The binder covered a largely hydrophobic stretch of β-sheet on its target, a quercetin dioxygenase-like cupin family protein from Bacteroidota. Isoleucine and aromatic side chains made up much of this surface, accompanied by a helical phenylalanine and by polar residues of the strands and loops.

Target sequence: MNQVFNQFSDIQTKEIAPGFFSKIIHTENNTINFIEVKAGCVSDMHQHINHQCAFVIEGTFELTVDGVTQLLDKGNYAVIPPNVIHGGRAITDCKLIDIFNPVRQDFKLL

The binder was a 75-residue miniprotein that laid two helices against the sheet.

Starting binder sequence: SIREEREKAFQESLGEFFENYDKLSDNNIVRMVLVLAEHFSQVVTGKGSKTGDEMLQIFEEALAEALAEEEAAAQ

Computed backbone of the complex, before any changes:
């Protein structure tokens, strides 16, 4: 069972990058990252082996994937393949959800 | 094709989730995202014990149940 007796409010918020505030859940196969980010804050260009699906729940987020930049807003998402360089910038305050497969092992050390 | 039909149905269900997101409690949001994560994993790995139709039905039923719970709590 991947989740037993959990409350979202009990998950500790961690600042994973300047201005990016995350609650992180790990399951057998996934890491799920619930992000609140302040306008103007930047996620530096990076890459990882994990498949990623990034959803914009609230606000407008400028996402760059493999050199192509798009503005994403509520209800939009991006699928980022393994080892593709990506990063972005919050245009407004945003709420984002990232889903990774496999688990982001580096996030377990946070 | 069957794959195209399933993808369209998934996109419609996902749209319904986003449209109703603000009605959902944190716990129900997490439940829905966990189902979505399982589906995502199955898509990107090509592995899973459930068919695409079964995963779609699970997502749709979970959303309907979550919205019903929220409506009952608001009464």

All structures and outcomes were computed rather than measured, with the effect of each change judged from a model of the complex. Every substitution was made in the binder, and each variant was compared with its parent sequence, the best design at that point.

## Variant 1: p.Val33Ala and p.Phe40Leu

Two side chains of helix 2 were reduced in size together. Val33 had rested against target Ile32, Phe34, Ile97 and Ile99, and Phe40 against target His51, Gln52, Cys53 and Ile99. The variant was predicted to be a weaker binder than the starting sequence and was set aside. Ala33 kept only target Ile32 and Phe34, Leu40 kept only target Ile99, and several contacts shifted elsewhere. Poorer coverage of the sheet was the likely cause, although the loss could not be apportioned between the substitutions.

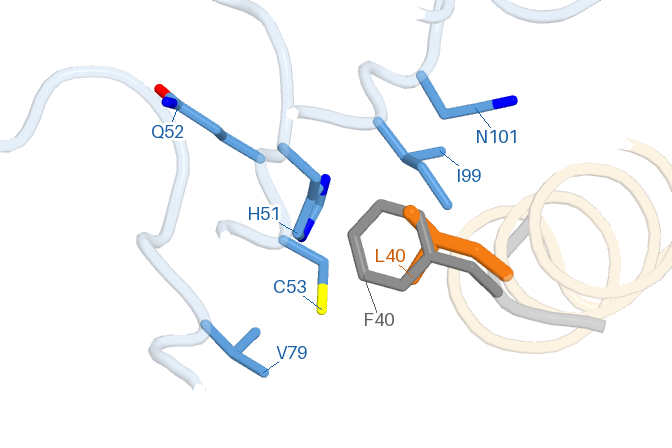
The p.Phe40Leu substitution, with the old side chain in gray, the new one in orange, and target residues including His51, Gln52, Cys53 and Ile99 in blue. Dashes in these pictures mark polar contacts in a single prediction; the description keeps to bonds found in a majority of the models.

## Variant 2: p.Phe40Lys

A flexible, charged lysine replaced the ring that lay on target His51, Gln52, Cys53 and Ile99. This was expected to weaken binding, and the parent sequence was retained. Lys40 reached only target Cys53, and binder Ser41 lost its hydrogen bond to target Asn30. Lysine probably could not supply the ring's broad nonpolar surface.

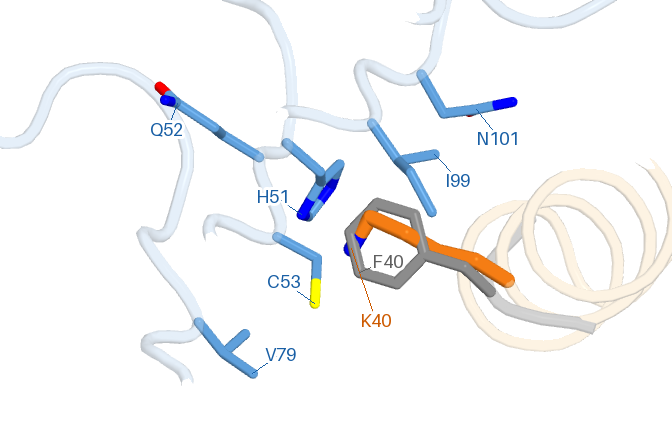
The p.Phe40Lys substitution beside target His51, Gln52, Cys53 and Ile99.

## Variant 3: p.Val44Gln

One turn farther along helix 2, Val44 had touched target His51 and Asn101. Bearing p.Val44Gln, the binder was modelled as binding less strongly, so valine stayed. Gln44 remained against target His51 and formed a hydrogen bond to it, but lost Asn101. The new bond may not have repaid the cost of ordering and desolvating a longer polar side chain.

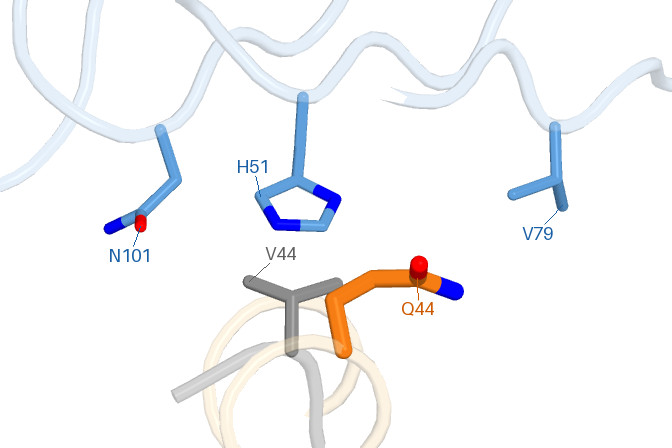
The p.Val44Gln substitution with target His51, Val79 and Asn101.

## Variant 4: p.Met32Leu

Binder Met32, in helix 2, had no persistent contact with the target. Relative to the parent sequence, p.Met32Leu gave a roughly equivalent binder in the prediction and was not adopted. Leucine likewise found no partner, consistent with a conservative exchange outside the interface.

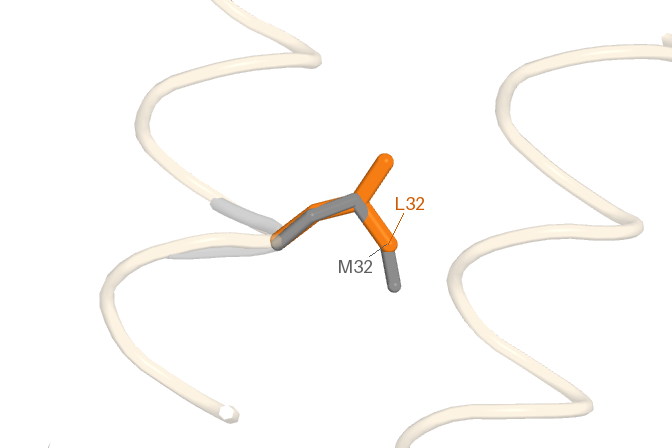
The p.Met32Leu substitution, with no target residue near enough to be drawn.

## Variant 5: p.Leu34Met

Leu34 of helix 2 had leaned on target Ile32. According to the model, p.Leu34Met probably left recognition of the target intact, and the parent sequence stood. Methionine kept that contact and extended to target Ile25 and Thr27. Its greater flexibility may have offset the added packing.

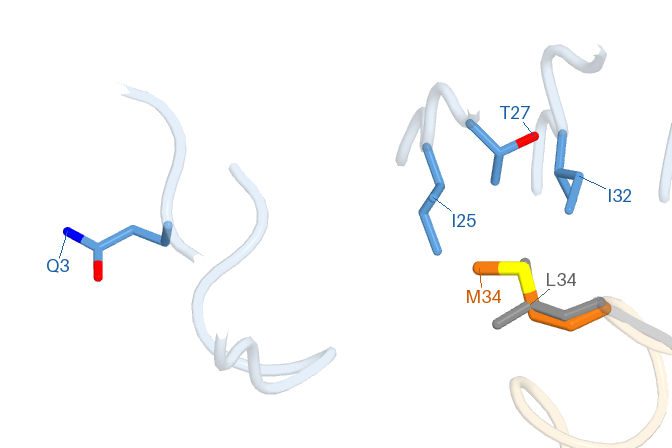
The p.Leu34Met substitution near target Ile25, Thr27 and Ile32.

## Variant 6: p.Val33Phe and p.Gln42Ile

In helix 2, Val33 had sat on target Ile32, Phe34, Ile97 and Ile99, whereas Gln42 had no regular partner. The variant was expected to bind more tightly, and it became the parent sequence.

Phe33 preserved valine's contacts and added target Phe55, while Ile42 stayed clear of the target. Elsewhere, binder Asn27 gained hydrogen bonds to target Gln7 and the backbone of target Phe8, and the backbone of binder Ala37 gained one to target Asn30. Fuller occupation of the hydrophobic patch by the ring was a plausible explanation, but neither substitution was examined alone.

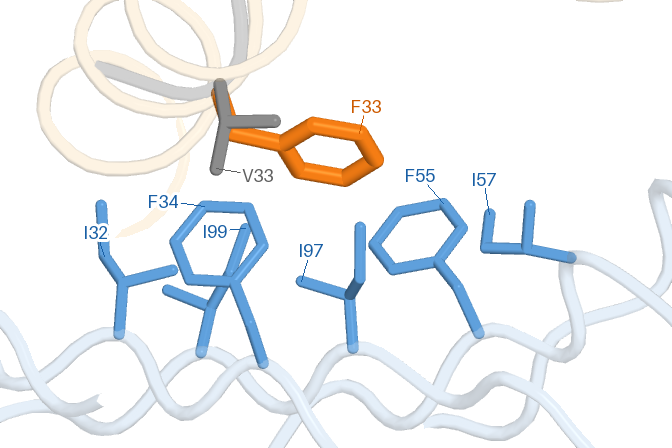
The p.Val33Phe substitution among target Ile32, Phe34, Phe55, Ile97 and Ile99.

## Variant 7: p.Leu14Phe and p.Asn27Gly

In the new parent sequence, Leu14 of helix 1 touched target Tyr77, and Asn27 of helix 2 bonded to target Gln7 and the Phe8 backbone. The variant replacing both was computed to be the weaker binder and was dropped. Phe14 met target Phe55 as well as Tyr77, but Gly27 lost the hydrogen bonds. That loss, glycine's low helix propensity or an imperfect fit of the new ring could each have contributed.

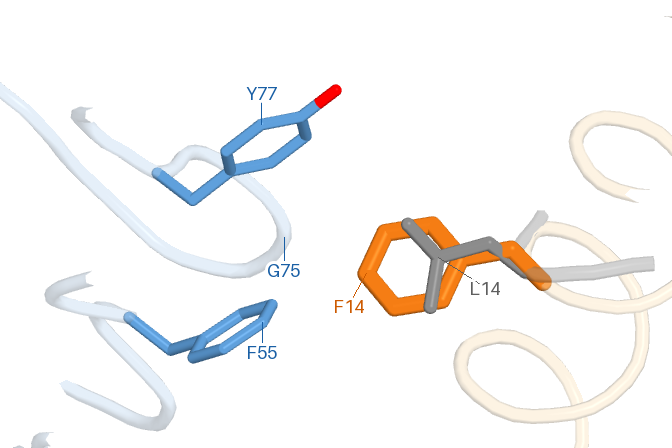
The p.Leu14Phe substitution with target Phe55, Gly75 and Tyr77.

## Variant 8: p.Asp26Val and p.Leu34Glu

Within helix 2, Asp26 had lain against target Phe8, and Leu34 against target Ile32. Together, the substitutions were expected to weaken binding greatly, and neither was kept. Val26 still met target Phe8, but Glu34 made no lasting contact. Binder Asn27 also lost its hydrogen bonds, and binder Val30 parted from target Ile25. A carboxylate facing a nonpolar surface was the more obvious liability, though an effect of Val26 could not be excluded.

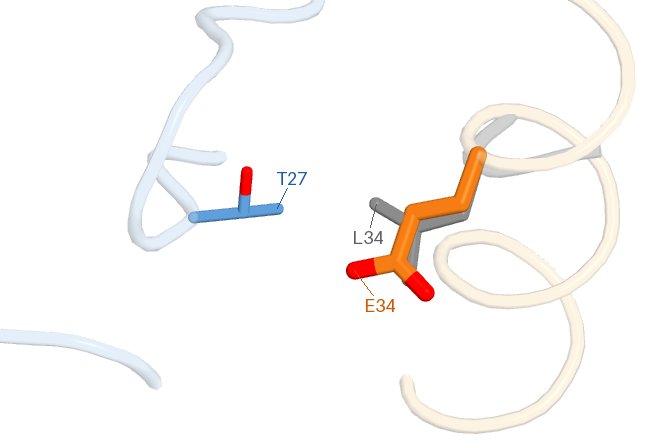
The p.Leu34Glu substitution near target Thr27, with the old binder superimposed on the new pose.

## Variant 9: p.Asp22Glu

Asp22 of helix 1 had formed a salt bridge with target Lys74. With p.Asp22Glu, the binder had essentially unchanged predicted affinity, and aspartate was retained. Glu22 made the same bridge, suggesting that the flexible lysine could accommodate either length of acidic side chain.

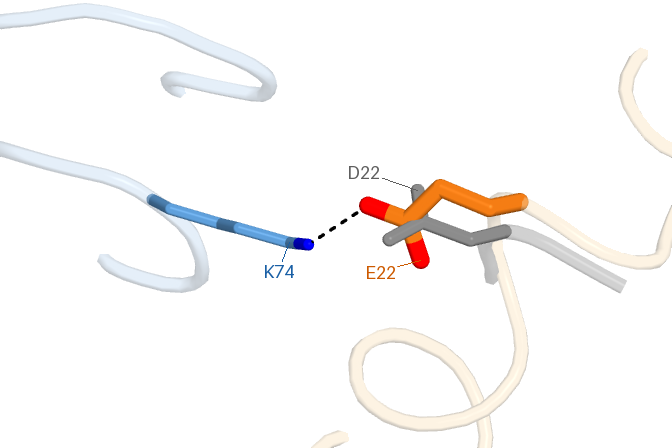
The p.Asp22Glu substitution beside target Lys74.

## Variant 10: p.Phe33Met and p.Leu36Asp

Phe33 of helix 2 had covered target Ile32, Phe34, Phe55, Ile97 and Ile99, while nearby Leu36 only grazed target Phe55 and Ile99. Relative to the parent sequence, the pair made a far poorer binder in the prediction and was rejected. The model could not place the variant reliably, so no new contacts could be assigned. Removing the ring and bringing a charge toward the hydrophobic sheet were both plausible causes.

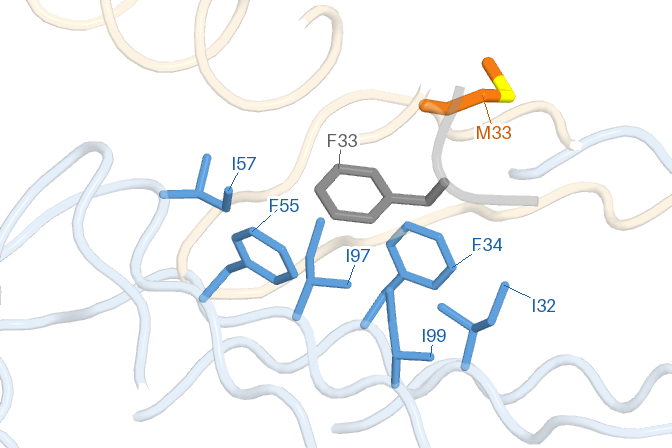
The p.Phe33Met substitution, superimposed on the earlier pose, with target Ile32, Phe34, Phe55, Ile97 and Ile99.

## Variant 11: p.Asn27Gly and p.Ser41Thr

Both original residues had made hydrogen bonds from helix 2: Asn27 to target Gln7 and the Phe8 backbone, and Ser41 to target Asn30 and Asn101. In the model, replacing them probably left recognition much as it was, and the parent sequence remained.

Gly27 again lost its bonds, whereas Thr41 kept those of serine and also packed against target Asn29 and Asn101. Either the bonds from binder Asn27 mattered little or threonine compensated for them. Glycine therefore could not be assumed to explain variant 7.

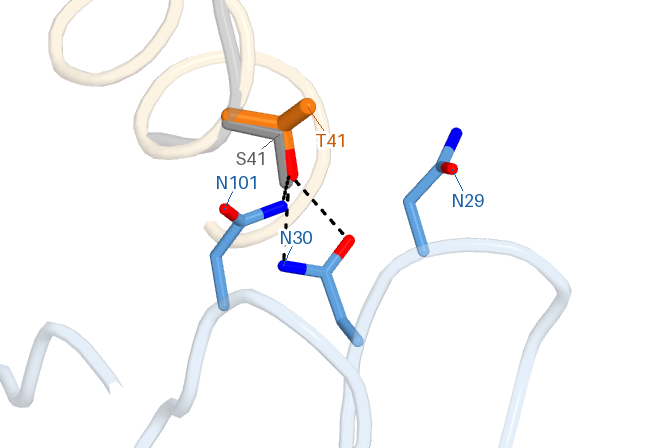
The p.Ser41Thr substitution with target Asn29, Asn30 and Asn101.

## Variant 12: p.Phe33Arg

Arginine replaced the ring seated on target Ile32, Phe34, Phe55, Ile97 and Ile99. Compared with the parent sequence, this variant was expected to bind far more weakly, and it was discarded. No dependable binding arrangement emerged. The likely reason was that this nonpolar patch offered nothing to compensate for burying a charged guanidinium group.

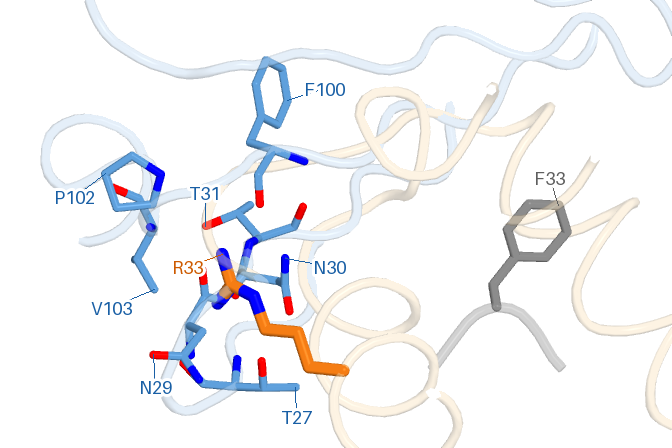
The p.Phe33Arg substitution, superimposed on the earlier pose, with target residues including Thr27, Asn29, Asn30 and Phe100.

## Variant 13: p.Glu16Leu

Glu16 of helix 1 had made no sustained contact with the target. The p.Glu16Leu variant was predicted to be the stronger binder and became the parent sequence. Leu16 did not engage the target either, but binder Phe10 now met target Cys53, and binder Leu14 met target Phe55. The position's own contacts did not explain the gain; leucine may have stabilized or repositioned helix 1.

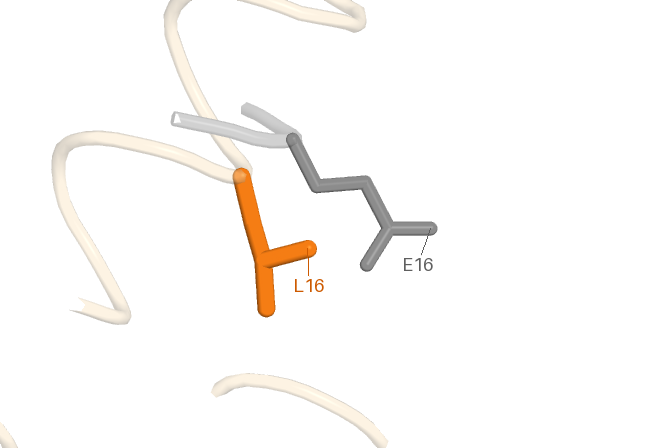
The p.Glu16Leu substitution, with no target residue close enough to appear.

## Variant 14: p.Leu14Trp

Leu14 of helix 1 now lay against target Phe55 and Tyr77. The p.Leu14Trp substitution was expected to improve binding and was carried forward. Tryptophan kept these partners and added a hydrogen bond to the backbone of target Gly75. Binder Phe10 moved from target Cys53 to Phe55 and Tyr77, and binder Phe18 reached target Lys74. The indole probably suited this site because it combined an aromatic face with a hydrogen bond donor, which leucine and phenylalanine side chains lack.

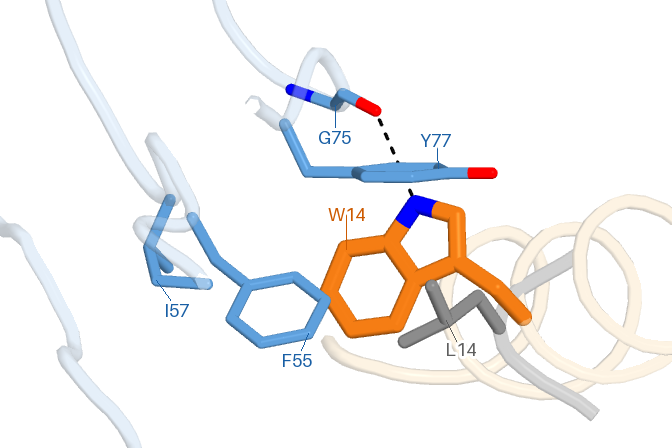
The p.Leu14Trp substitution among target Phe55, Ile57, Gly75 and Tyr77.

## Variant 15: p.Phe18Ser and p.Phe40Asn

Phe18 of helix 1 had touched target Ile57, Lys74 and Gly75, and Phe40 of helix 2 had touched target His51, Gln52, Cys53, Ile99 and Asn101. Bearing both polar replacements, the binder was computed to bind much less strongly, and the parent sequence was kept.

Ser18 merely brushed target Gly75, and Asn40 retained only target Ile99. Binder Ser41 also lost its hydrogen bonds to target Asn30 and Asn101. Stripping aromatic packing from both helices at once probably accounted for the size of the decline.

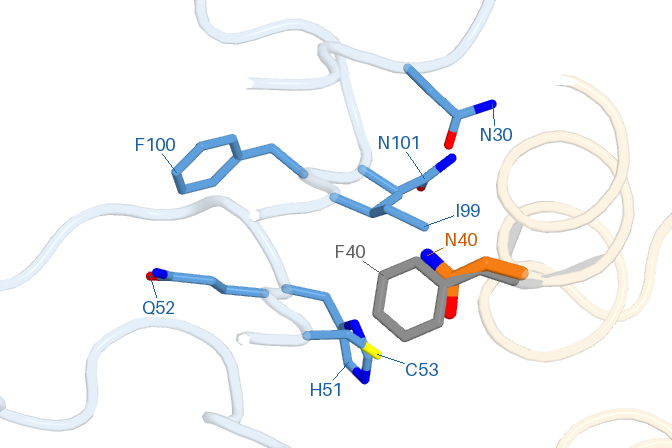
The p.Phe40Asn substitution near target His51, Gln52, Cys53, Ile99 and Asn101.

## Variant 16: p.Phe40Ala

Here binder Phe40 alone was truncated, removing the ring that spanned target His51, Gln52, Cys53, Ile99 and Asn101. Relative to the parent sequence, p.Phe40Ala made a poorer binder in the model and was not kept. Alanine made only glancing contact with target Ile99, while binder Phe33 lost target Phe34 and binder Val44 lost target Asn101. Like the other replacements here, it apparently could not reproduce the ring's coverage.

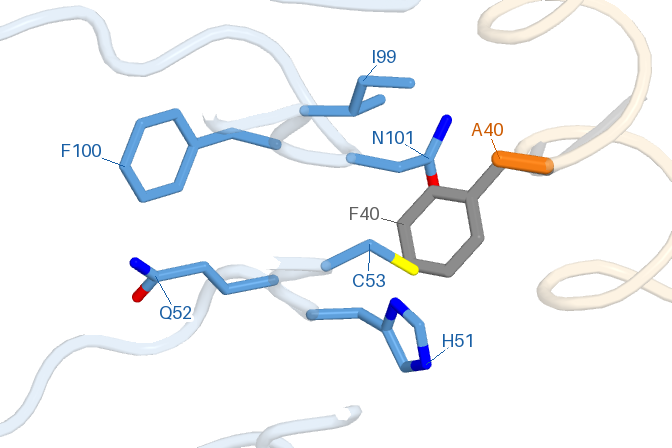
The p.Phe40Ala substitution with target His51, Gln52, Cys53, Ile99 and Asn101.

## Variant 17: p.Gln11Ile

Gln11 of helix 1 had rested on target Tyr77. By the model's estimate, p.Gln11Ile probably left recognition intact, and glutamine stayed. Isoleucine met the same tyrosine, suggesting that either side chain could provide this packing. Changes elsewhere may have balanced out: binder Glu38 gained a hydrogen bond to target Asn29, for example, while binder Ser41 lost one to target Asn30.

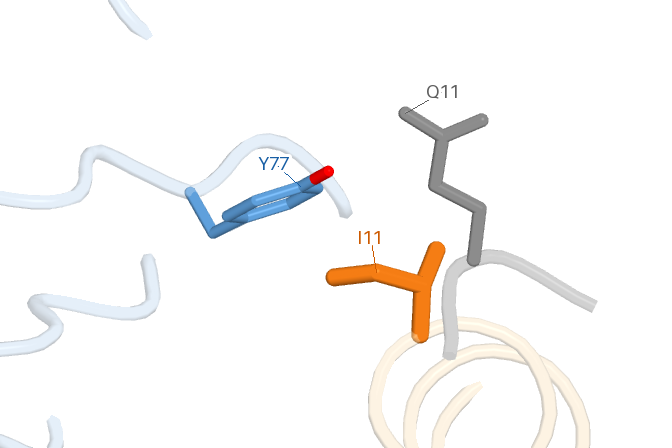
The p.Gln11Ile substitution beside target Tyr77.

## The resulting interface

The best design overall was variant 14, which carried p.Leu14Trp, p.Glu16Leu, p.Val33Phe and p.Gln42Ile. It was predicted to bind far better than the starting sequence, and its interface was modelled with confidence.

Final binder sequence: SIREEREKAFQESWGLFFENYDKLSDNNIVRMFLVLAEHFSIVVTGKGSKTGDEMLQIFEEALAEALAEEEAAAQ

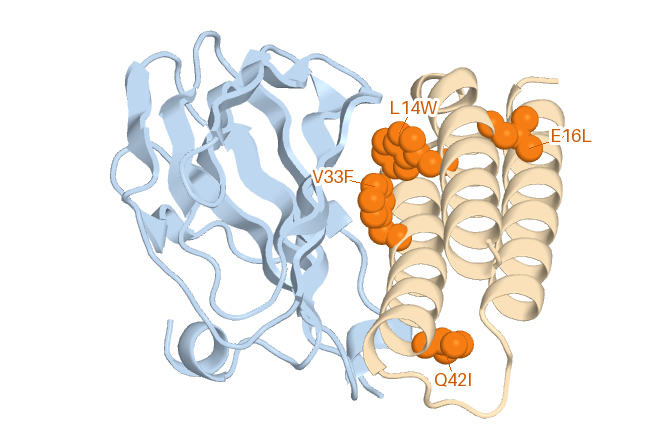
The final complex, with the target in pale blue, the binder in pale orange, and side chains that differ from the starting sequence as orange spheres.

The predictions favored aromatic side chains from both helices lying across the target's sheet. On helix 2, these were Phe33, over target Ile32, Phe34, Phe55, Ile97 and Ile99, and Phe40, beside target His51, Gln52 and Cys53. On helix 1, they were Trp14, which paired packing with a hydrogen bond to the target backbone, and probably Phe18, although it was replaced only in combination.

Around this core, the model preferred valine to glutamine at binder position 44 and, away from the interface, leucine to glutamate at position 16. It accepted leucine or methionine at 34, either acidic residue at 22, and glutamine or isoleucine at 11. A small hydroxyl side chain at 41 maintained hydrogen bonds to target Asn30 and Asn101. The predictions argued against giving up the ring at binder position 40 and against placing charge on the hydrophobic face of helix 2, most clearly at position 33 and, judging from paired substitutions, probably at 34 and 36 as well.